The target is a RovC-like DNA-binding domain protein from Alphaproteobacteria, annotated as a type VI secretion system transcription factor; the sequence used here may be just one domain of it. The binding site centres on a helix with both hydrophobic and charged side chains, flanked by the N-terminal tail and a short strand near the C-terminus.

Target sequence: MTTPQLEPPVTDTPPPSDTLTDYDRLHLVTYLRLLDAEADGADPDEVARIVLRIDPAREPERARHAHATHLARAQWMSRVGYRHLLQQGMH

The binder is a 116-residue nanobody, numbered sequentially rather than by an antibody scheme.

Starting sequence: EVQLVESGGGLVQPGRSLTLSCAASGFTVSDNVVGWYRQAPGKQRELVAAISAGNSAVADSVKGRFTISRDNAKNSIYLQMNSLRPEDTALYYCAARIEEDDSYYWGQGTQVTVSS

Backbone model:
Amino acid sequence: MTTPQLEPPVTDTPPPSDTLTDYDRLHLVTYLRLLDAEADGADPDEVARIVLRIDPAREPERARHAHATHLARAQWMSRVGYRHLLQQGMH
Amino acid sequence: EVQLVESGGGLVQPGRSLTLSCAASGFTVSDNVVGWYRQAPGKQRELVAAISAGNSAVADSVKGRFTISRDNAKNSIYLQMNSLRPEDTALYYCAARIEEDDSYYWGQGTQVTVSS
Repeated sequence: MTTPQLEPPVTDTPPPSDTLTDYDRLHLVTYLRLLDAEADGADPDEVARIVLRIDPAREPERARHAHATHLARAQWMSRVGYRHLLQQGMH
Repeated sequence: EVQLVESGGGLVQPGRSLTLSCAASGFTVSDNVVGWYRQAPGKQRELVAAISAGNSAVADSVKGRFTISRDNAKNSIYLQMNSLRPEDTALYYCAARIEEDDSYYWGQGTQVTVSS
């Protein structure tokens, strides 16, 4: 059995902040999936389509921008700001 | 067929600990995003913790108290819940994202009640 989506749609960029935002709290799984995809070397256009649900064929600039900004936010959280909340796996 | 079976819920006093278990079948836990969500009466279902092939996430509201883990040999995930509080009272669900769409597969849930 499946249920409706729990993560809200993404915006073009996460709100800029030096601290954790409500947007971040709602998109932790999105960030986790972006980190996995980056580690696997996935095509950024496919990541935008699948994880961010932005069609790169219809909105190529939005897809690339949203992917870059959300990935950067996820990497910042996992490396610097909030490693207790979003952790990369074994080193 | 995909199945997720939770166990380990119960009634506990504040400050105590519980371990929830989720046994998965029909897919490989280590290849997918699997996690714990909870729903308290009158509230929206919310993420507690999730684990994937290479990463994990824990909600801010439970950081430092709850820990997610995975046992690949048993195809299972666990939620260690320490320092339980009455506000942790909820139905706890195991959930997985297996397909490329936004759908989750859900277990039936296991009740955790934290009360004196």

At the outset, the nanobody's CDR2 lies against L32, L35 and D36 of the target helix and pairs with the target backbone from L85 to G89. CDR3 meets target residues including E7, R33, I50 and R53, while the framework covers L6, L28 and V29. Every structure and every effect on binding described here is computed, not measured.

## Variant 1: A53R and R97L

A53R in CDR2 and R97L in CDR3 are together predicted to boost binding. Where alanine only grazed target D36, the binder's R53 rests against it and forms a salt bridge with D40. L97 gives up a salt bridge to target E7, and binder Y104 loses its hydrogen bond there too. However, leucine touches target R33 without placing a second positive charge beside it, and binder E99 now pairs with that arginine. Better charge matching is a plausible explanation, though neither mutation is tested alone. Both are carried forward.

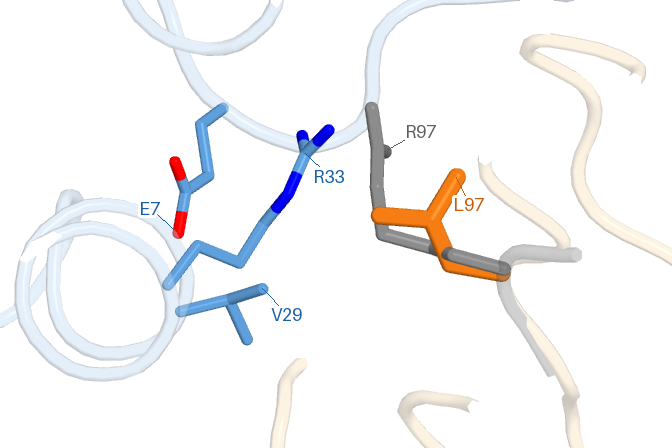
R97L near target E7, V29 and R33, with the old side chain in gray, the new one in orange and target residues in blue. Only one of the repeated predictions is pictured each time, with dashes for its possible hydrogen bonds; only those that persist from model to model count as bonds in the text.

## Variant 2: S52Y and L97I

With S52Y and L97I, predicted binding is far weaker than for the best design so far, and the complex cannot be modelled reliably. The small S52 of CDR2 fits against target L32 and hydrogen-bonds to D36. Tyrosine may be too large there, but the change at 97, beside target R33, could also contribute.

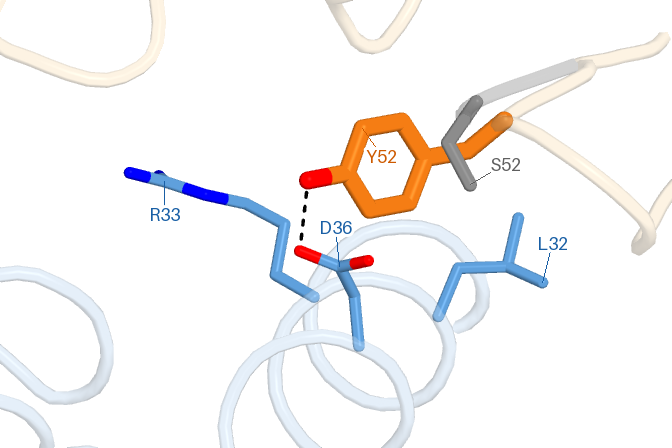
S52Y with target L32, R33 and D36.

## Variant 3: R53K

The binder mutation R53K leaves predicted binding about the same. Lysine keeps the salt bridge to target D40 but loses the contact with D36, suggesting that the charge matters more than the extra packing. Arginine stays.

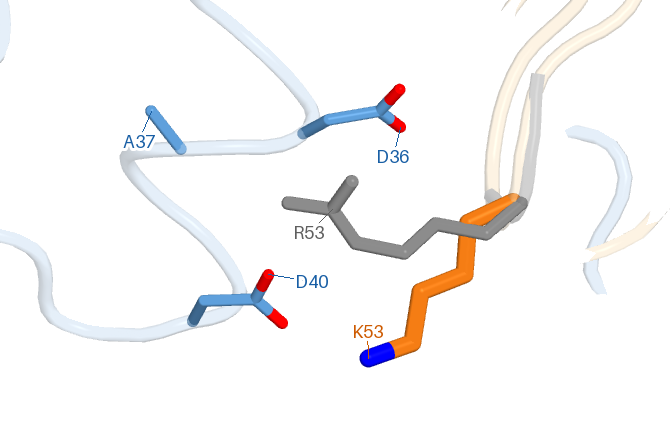
R53K beside target D36, A37 and D40.

## Variant 4: D102N

D102N in CDR3 is predicted to boost binding. Aspartate formed a salt bridge with target R53. Asparagine instead hydrogen-bonds to target R33 and the backbone of I50, lies against I50, and holds target R53 through its own backbone. An amide can both donate and accept hydrogen bonds, which probably suits this spot better than a carboxylate. This becomes the best design so far.

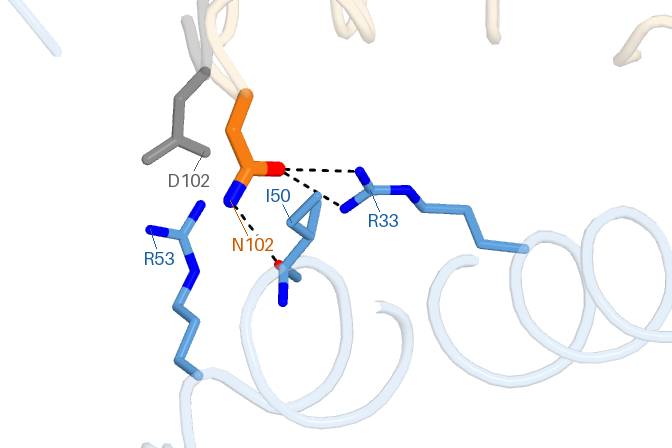
D102N among target R33, I50 and R53.

## Variant 5: N55D, A57G and L97N

Combining N55D, A57G and L97N makes predicted binding much weaker. The nanobody shifts, and position 55 trades hydrogen bonds with target D36 and Q88 for one with S78. G57 only brushes target L28, while N97 hydrogen-bonds to R33. Repulsion between the new aspartate and target D36 is one possible cause, but the three effects cannot be separated.

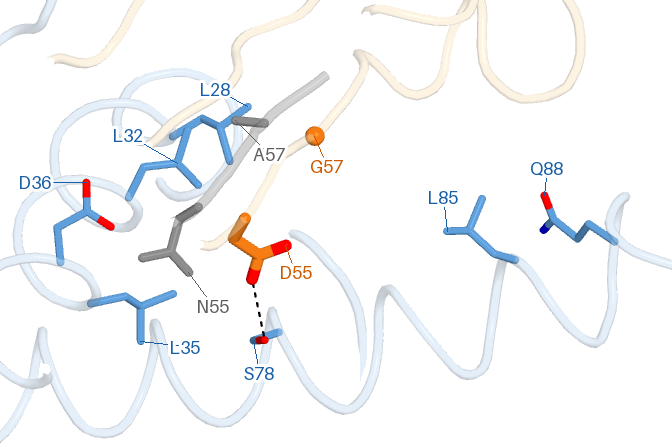
N55D and A57G with target residues including L28, D36, S78 and Q88.

## Variant 6: V33F, A57V and N102Q

V33F, A57V and N102Q are predicted to diminish binding sharply. In CDR1, F33 touches target V29 and L32 rather than L32 and R33, and V57 presses closer to target L28, L32 and L86. The longer Q102 keeps its hydrogen bond to target R33 but loses those to I50 and R53. The added hydrophobic contact apparently does not make up for lost bonds or possible crowding.

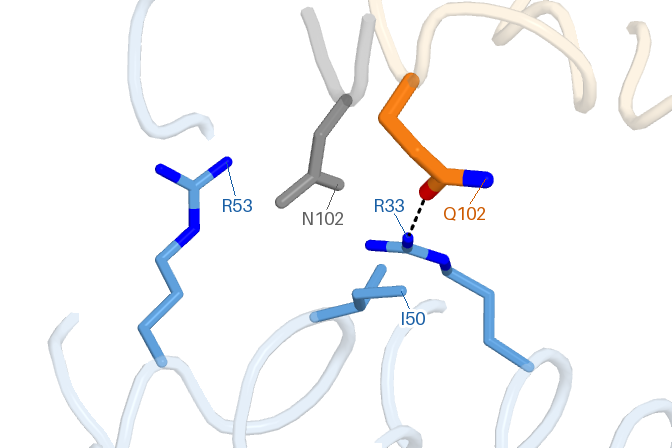
N102Q near target R33, I50 and R53.

## Variant 7: V58I

V58I has little effect on predicted binding and is not kept. Either residue touches target L85 and makes a backbone-to-backbone hydrogen bond with it, so the extra carbon seems to add nothing.

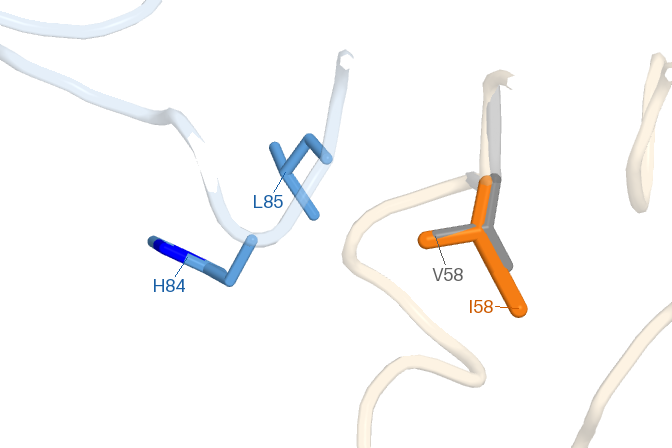
V58I next to target H84 and L85.

## Variant 8: V33W and S52F

Predicted binding is far weaker with V33W and S52F, and no dependable binding geometry emerges. The original valine and serine both touch target L32, so two aromatic rings may overfill that space. Phenylalanine also lacks the hydroxyl that bonds to target D36.

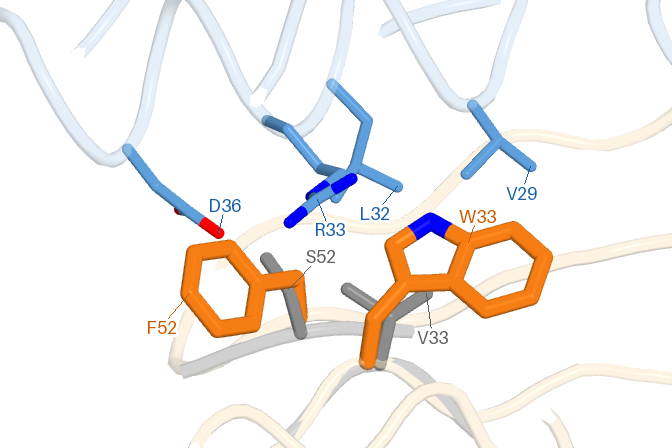
S52F and V33W laid onto the earlier design's pose, with target V29, L32, R33 and D36.

## Variant 9: A50M and S52N

A50M with S52N is predicted to diminish binding greatly. Alanine hardly reached target V29 and L32, whereas methionine contacts both, along with P4. N52 still hydrogen-bonds to target D36 but leaves L32. The nanobody shifts, taking its V33 off target L32 and R33 and its Y37 off L6, perhaps to accommodate the added bulk.

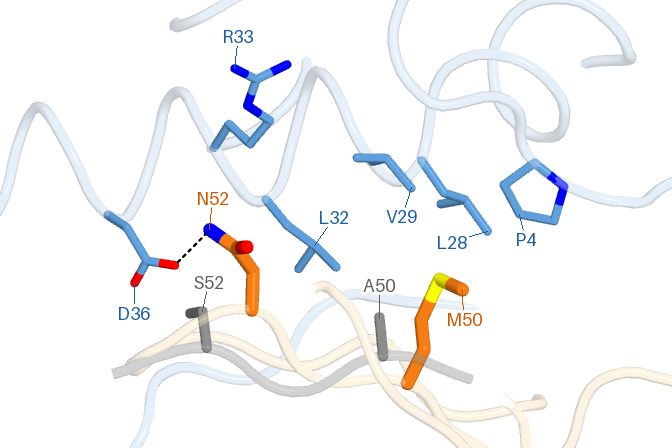
S52N and A50M with target residues including P4, V29, L32 and D36.

## Variant 10: L97V

L97V gives weaker predicted binding. Leucine lies against target R33, which the shorter valine scarcely reaches, so side-chain length probably matters here.

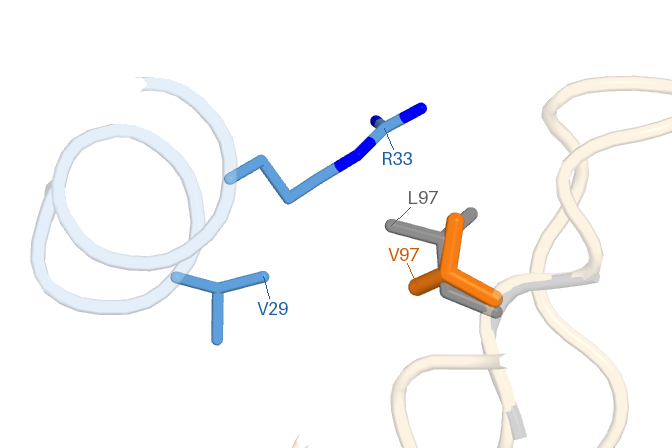
L97V facing target V29 and R33.

## Variant 11: A57K

A57K is predicted to diminish binding. Alanine sits lightly among target L28, L32, L85 and L86. Lysine contacts L32, but other CDR2 interactions disappear, including the backbone bond from binder G54 to target G89. A long, charged side chain seems poorly suited to this leucine cluster.

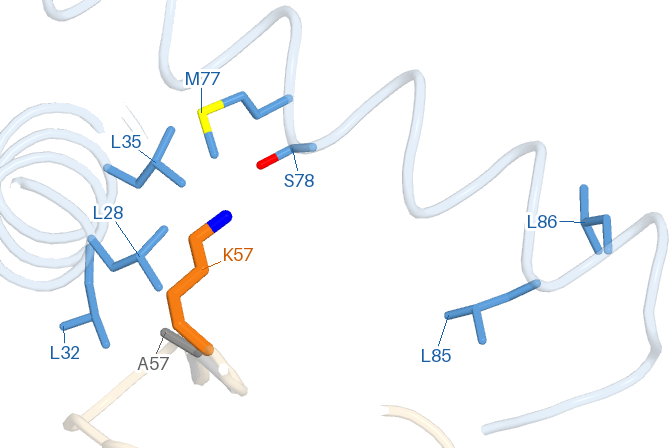
A57K among target residues including L28, L32, L85 and L86.

## Variant 12: A50I, S56W and E99W

With A50I, S56W and E99W, predicted binding is weaker. Each adds packing: binder I50 against target V29 and L32, W56 against Q87 and H91, and W99 against target I50 and V51. Yet the salt bridge from position 99 to target R33 is gone, as are framework contacts with L6 and V29. These losses may outweigh the gains.

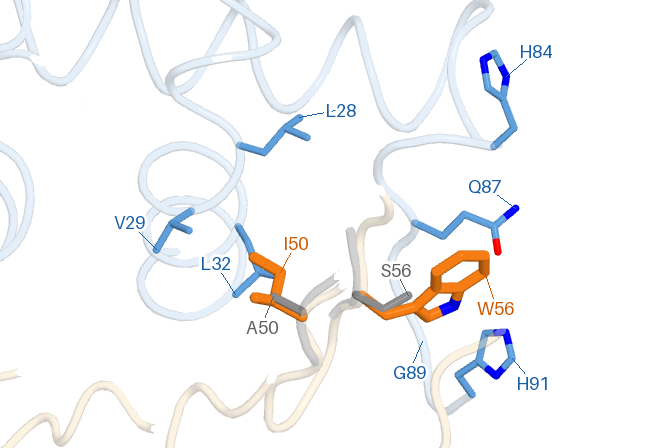
S56W and A50I with target residues including V29, L32, Q87 and H91.

## Variant 13: G54S, N55E and A57T

The CDR2 mutations G54S, N55E and A57T are predicted to diminish binding. S54 adds a hydrogen bond to target D36 but loses the backbone bond to G89. E55 gives up its bonds to target D36 and Q88, and T57 touches L32. Binder S56 also loses its backbone bond to target Q87, so disrupted strand pairing is a likely explanation.

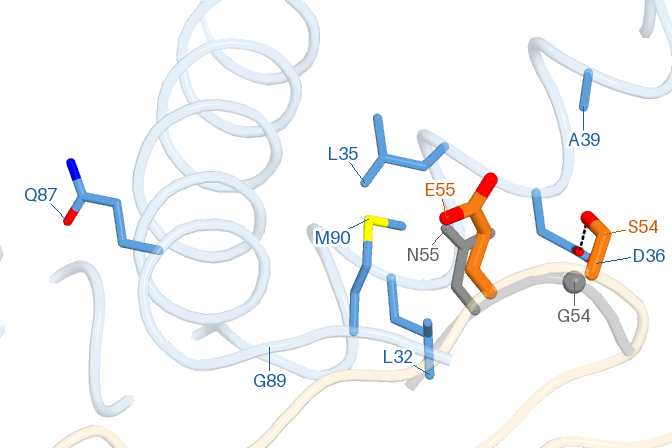
N55E and G54S near target residues including L32, D36, Q87 and G89.

## Variant 14: V33R, A50V and S52K

V33R, A50V and S52K leave predicted binding far weaker, with no trustworthy model of the complex. All three enlarge binder residues next to target L32, and two bring positive charge near target R33. Crowding and repulsion are reasonable guesses, but there are no contacts to check them against.

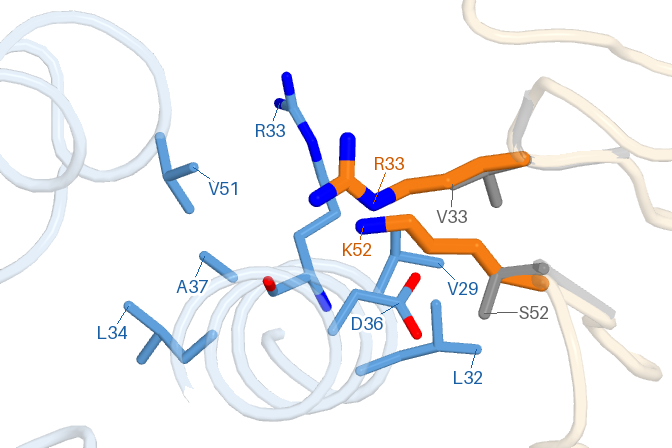
V33R and S52K laid onto the earlier design's pose, with target residues including V29, L32, R33 and D36.

## Variant 15: G54R and S56I

Predicted binding is essentially unchanged by G54R and S56I. R54 forms a salt bridge with target D40 and touches D36 and A39, but the two positions lose their backbone hydrogen bonds to target D36, G89 and Q87. Gains and losses appear to cancel, and the pair is not kept.

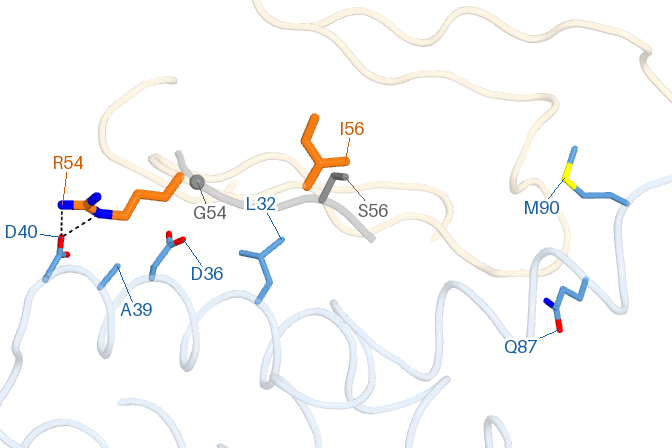
G54R and S56I with target residues including D36, A39, D40 and Q87.

## Variant 16: S52N

On its own, S52N is predicted to diminish binding. Asparagine hydrogen-bonds to the backbone of target L32 instead of to D36, and binder N55 loses its D36 bond as well. Even a modest increase in size seems to disturb this network. The loss is smaller than in variant 9, suggesting that A50M added to the damage there.

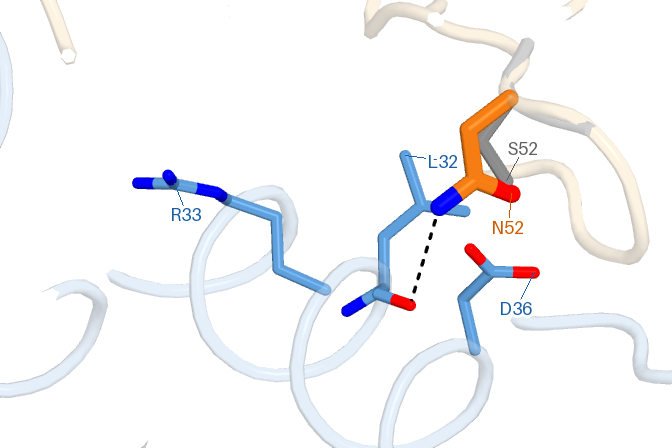
S52N beside target L32, R33 and D36.

## Variant 17: S56I

S56I alone makes no appreciable difference to predicted binding. The hydrogen bond to target Q87 runs between backbones and survives the swap, which may explain the tolerance. The best design so far is still variant 4.

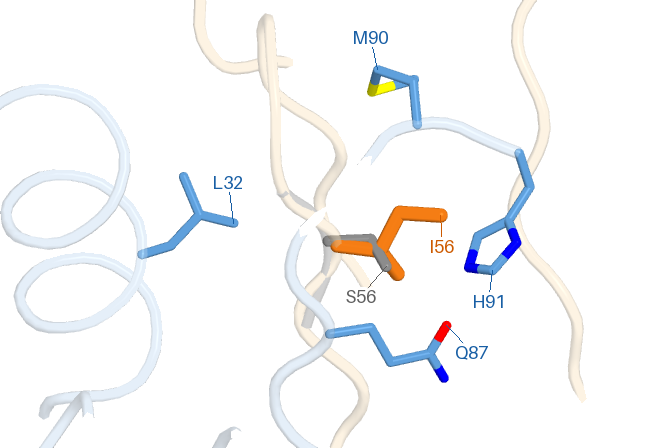
S56I near target L32, Q87, M90 and H91.

## Variant 18: N55Y, S56I and V58I

Predicted binding is stronger with N55Y, S56I and V58I. Tyrosine gives up asparagine's hydrogen bonds but spreads across target L32, L35, D36, Q87 and Q88, bridging helix and strand. Both isoleucines preserve the backbone pairing, I56 also leans on target Q87, and binder K63 gains a hydrogen bond to H84. Each isoleucine was neutral alone, which hints at a role for the tyrosine, but the gain is shown only for the combination. All three join the best design so far.

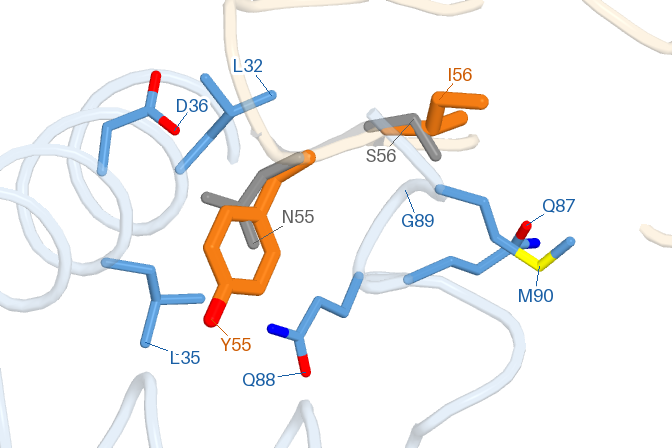
N55Y and S56I with target residues including L32, L35, D36, Q87 and Q88.

## Variant 19: I58Q and Y104N

I58Q and Y104N together are predicted to diminish binding. Q58 keeps the bond to target L85 and adds one to the H84 backbone. In CDR3, N104 touches target L6, where tyrosine made only glancing contacts with T2, E7 and V29. These local changes do not explain the result, although binder D60 losing its packing against target L20 and R25 may contribute.

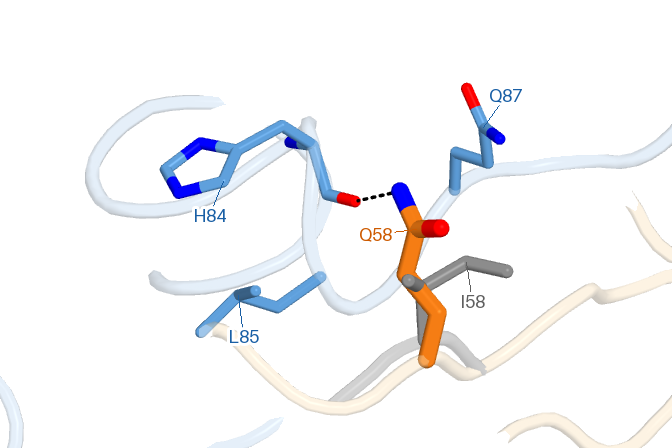
I58Q alongside target H84, L85 and Q87.

## The final design and the target's preferences

The best design overall is variant 18, which carries A53R, N55Y, S56I, V58I, R97L and D102N. Its predicted binding is far stronger than that of the starting nanobody, and its interface is modelled with confidence.

Final sequence: EVQLVESGGGLVQPGRSLTLSCAASGFTVSDNVVGWYRQAPGKQRELVAAISRGYIAIADSVKGRFTISRDNAKNSIYLQMNSLRPEDTALYYCAALIEEDNSYYWGQGTQVTVSS

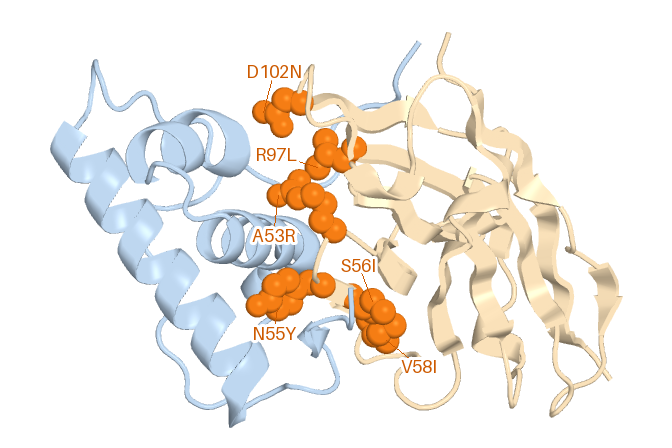
The final complex, with the target in pale blue, the binder in pale orange and side chains that differ from the start as orange spheres.

The predictions favor a binder whose CDR2 holds the target's helix and strand at once. Binder positions 54, 56 and 58 pair through their backbones with target G89, Q87 and L85, and tyrosine at 55 does well alongside isoleucines at 56 and 58. Position 52 is best left as serine, bonded to target D36, while arginine or lysine at 53 reaches D40.

In CDR3, the favored arrangement surrounds target R33 with leucine at 97, glutamate at 99 and asparagine at 102. The framework completes the interface, with Y37, R45 and W106 on target L6, L47 on L28 and V29, D60 paired with R25, and K63 bonded to H84.

The predictions disfavor shortening binder L97 to valine and, on the evidence of combined mutations only, placing an acid at 55 near target D36. Most consistently, they favor keeping the binder's V33, A50, S52 and A57 small around target L32: every variant that enlarges one of them, alone or with other mutations, has weaker predicted binding.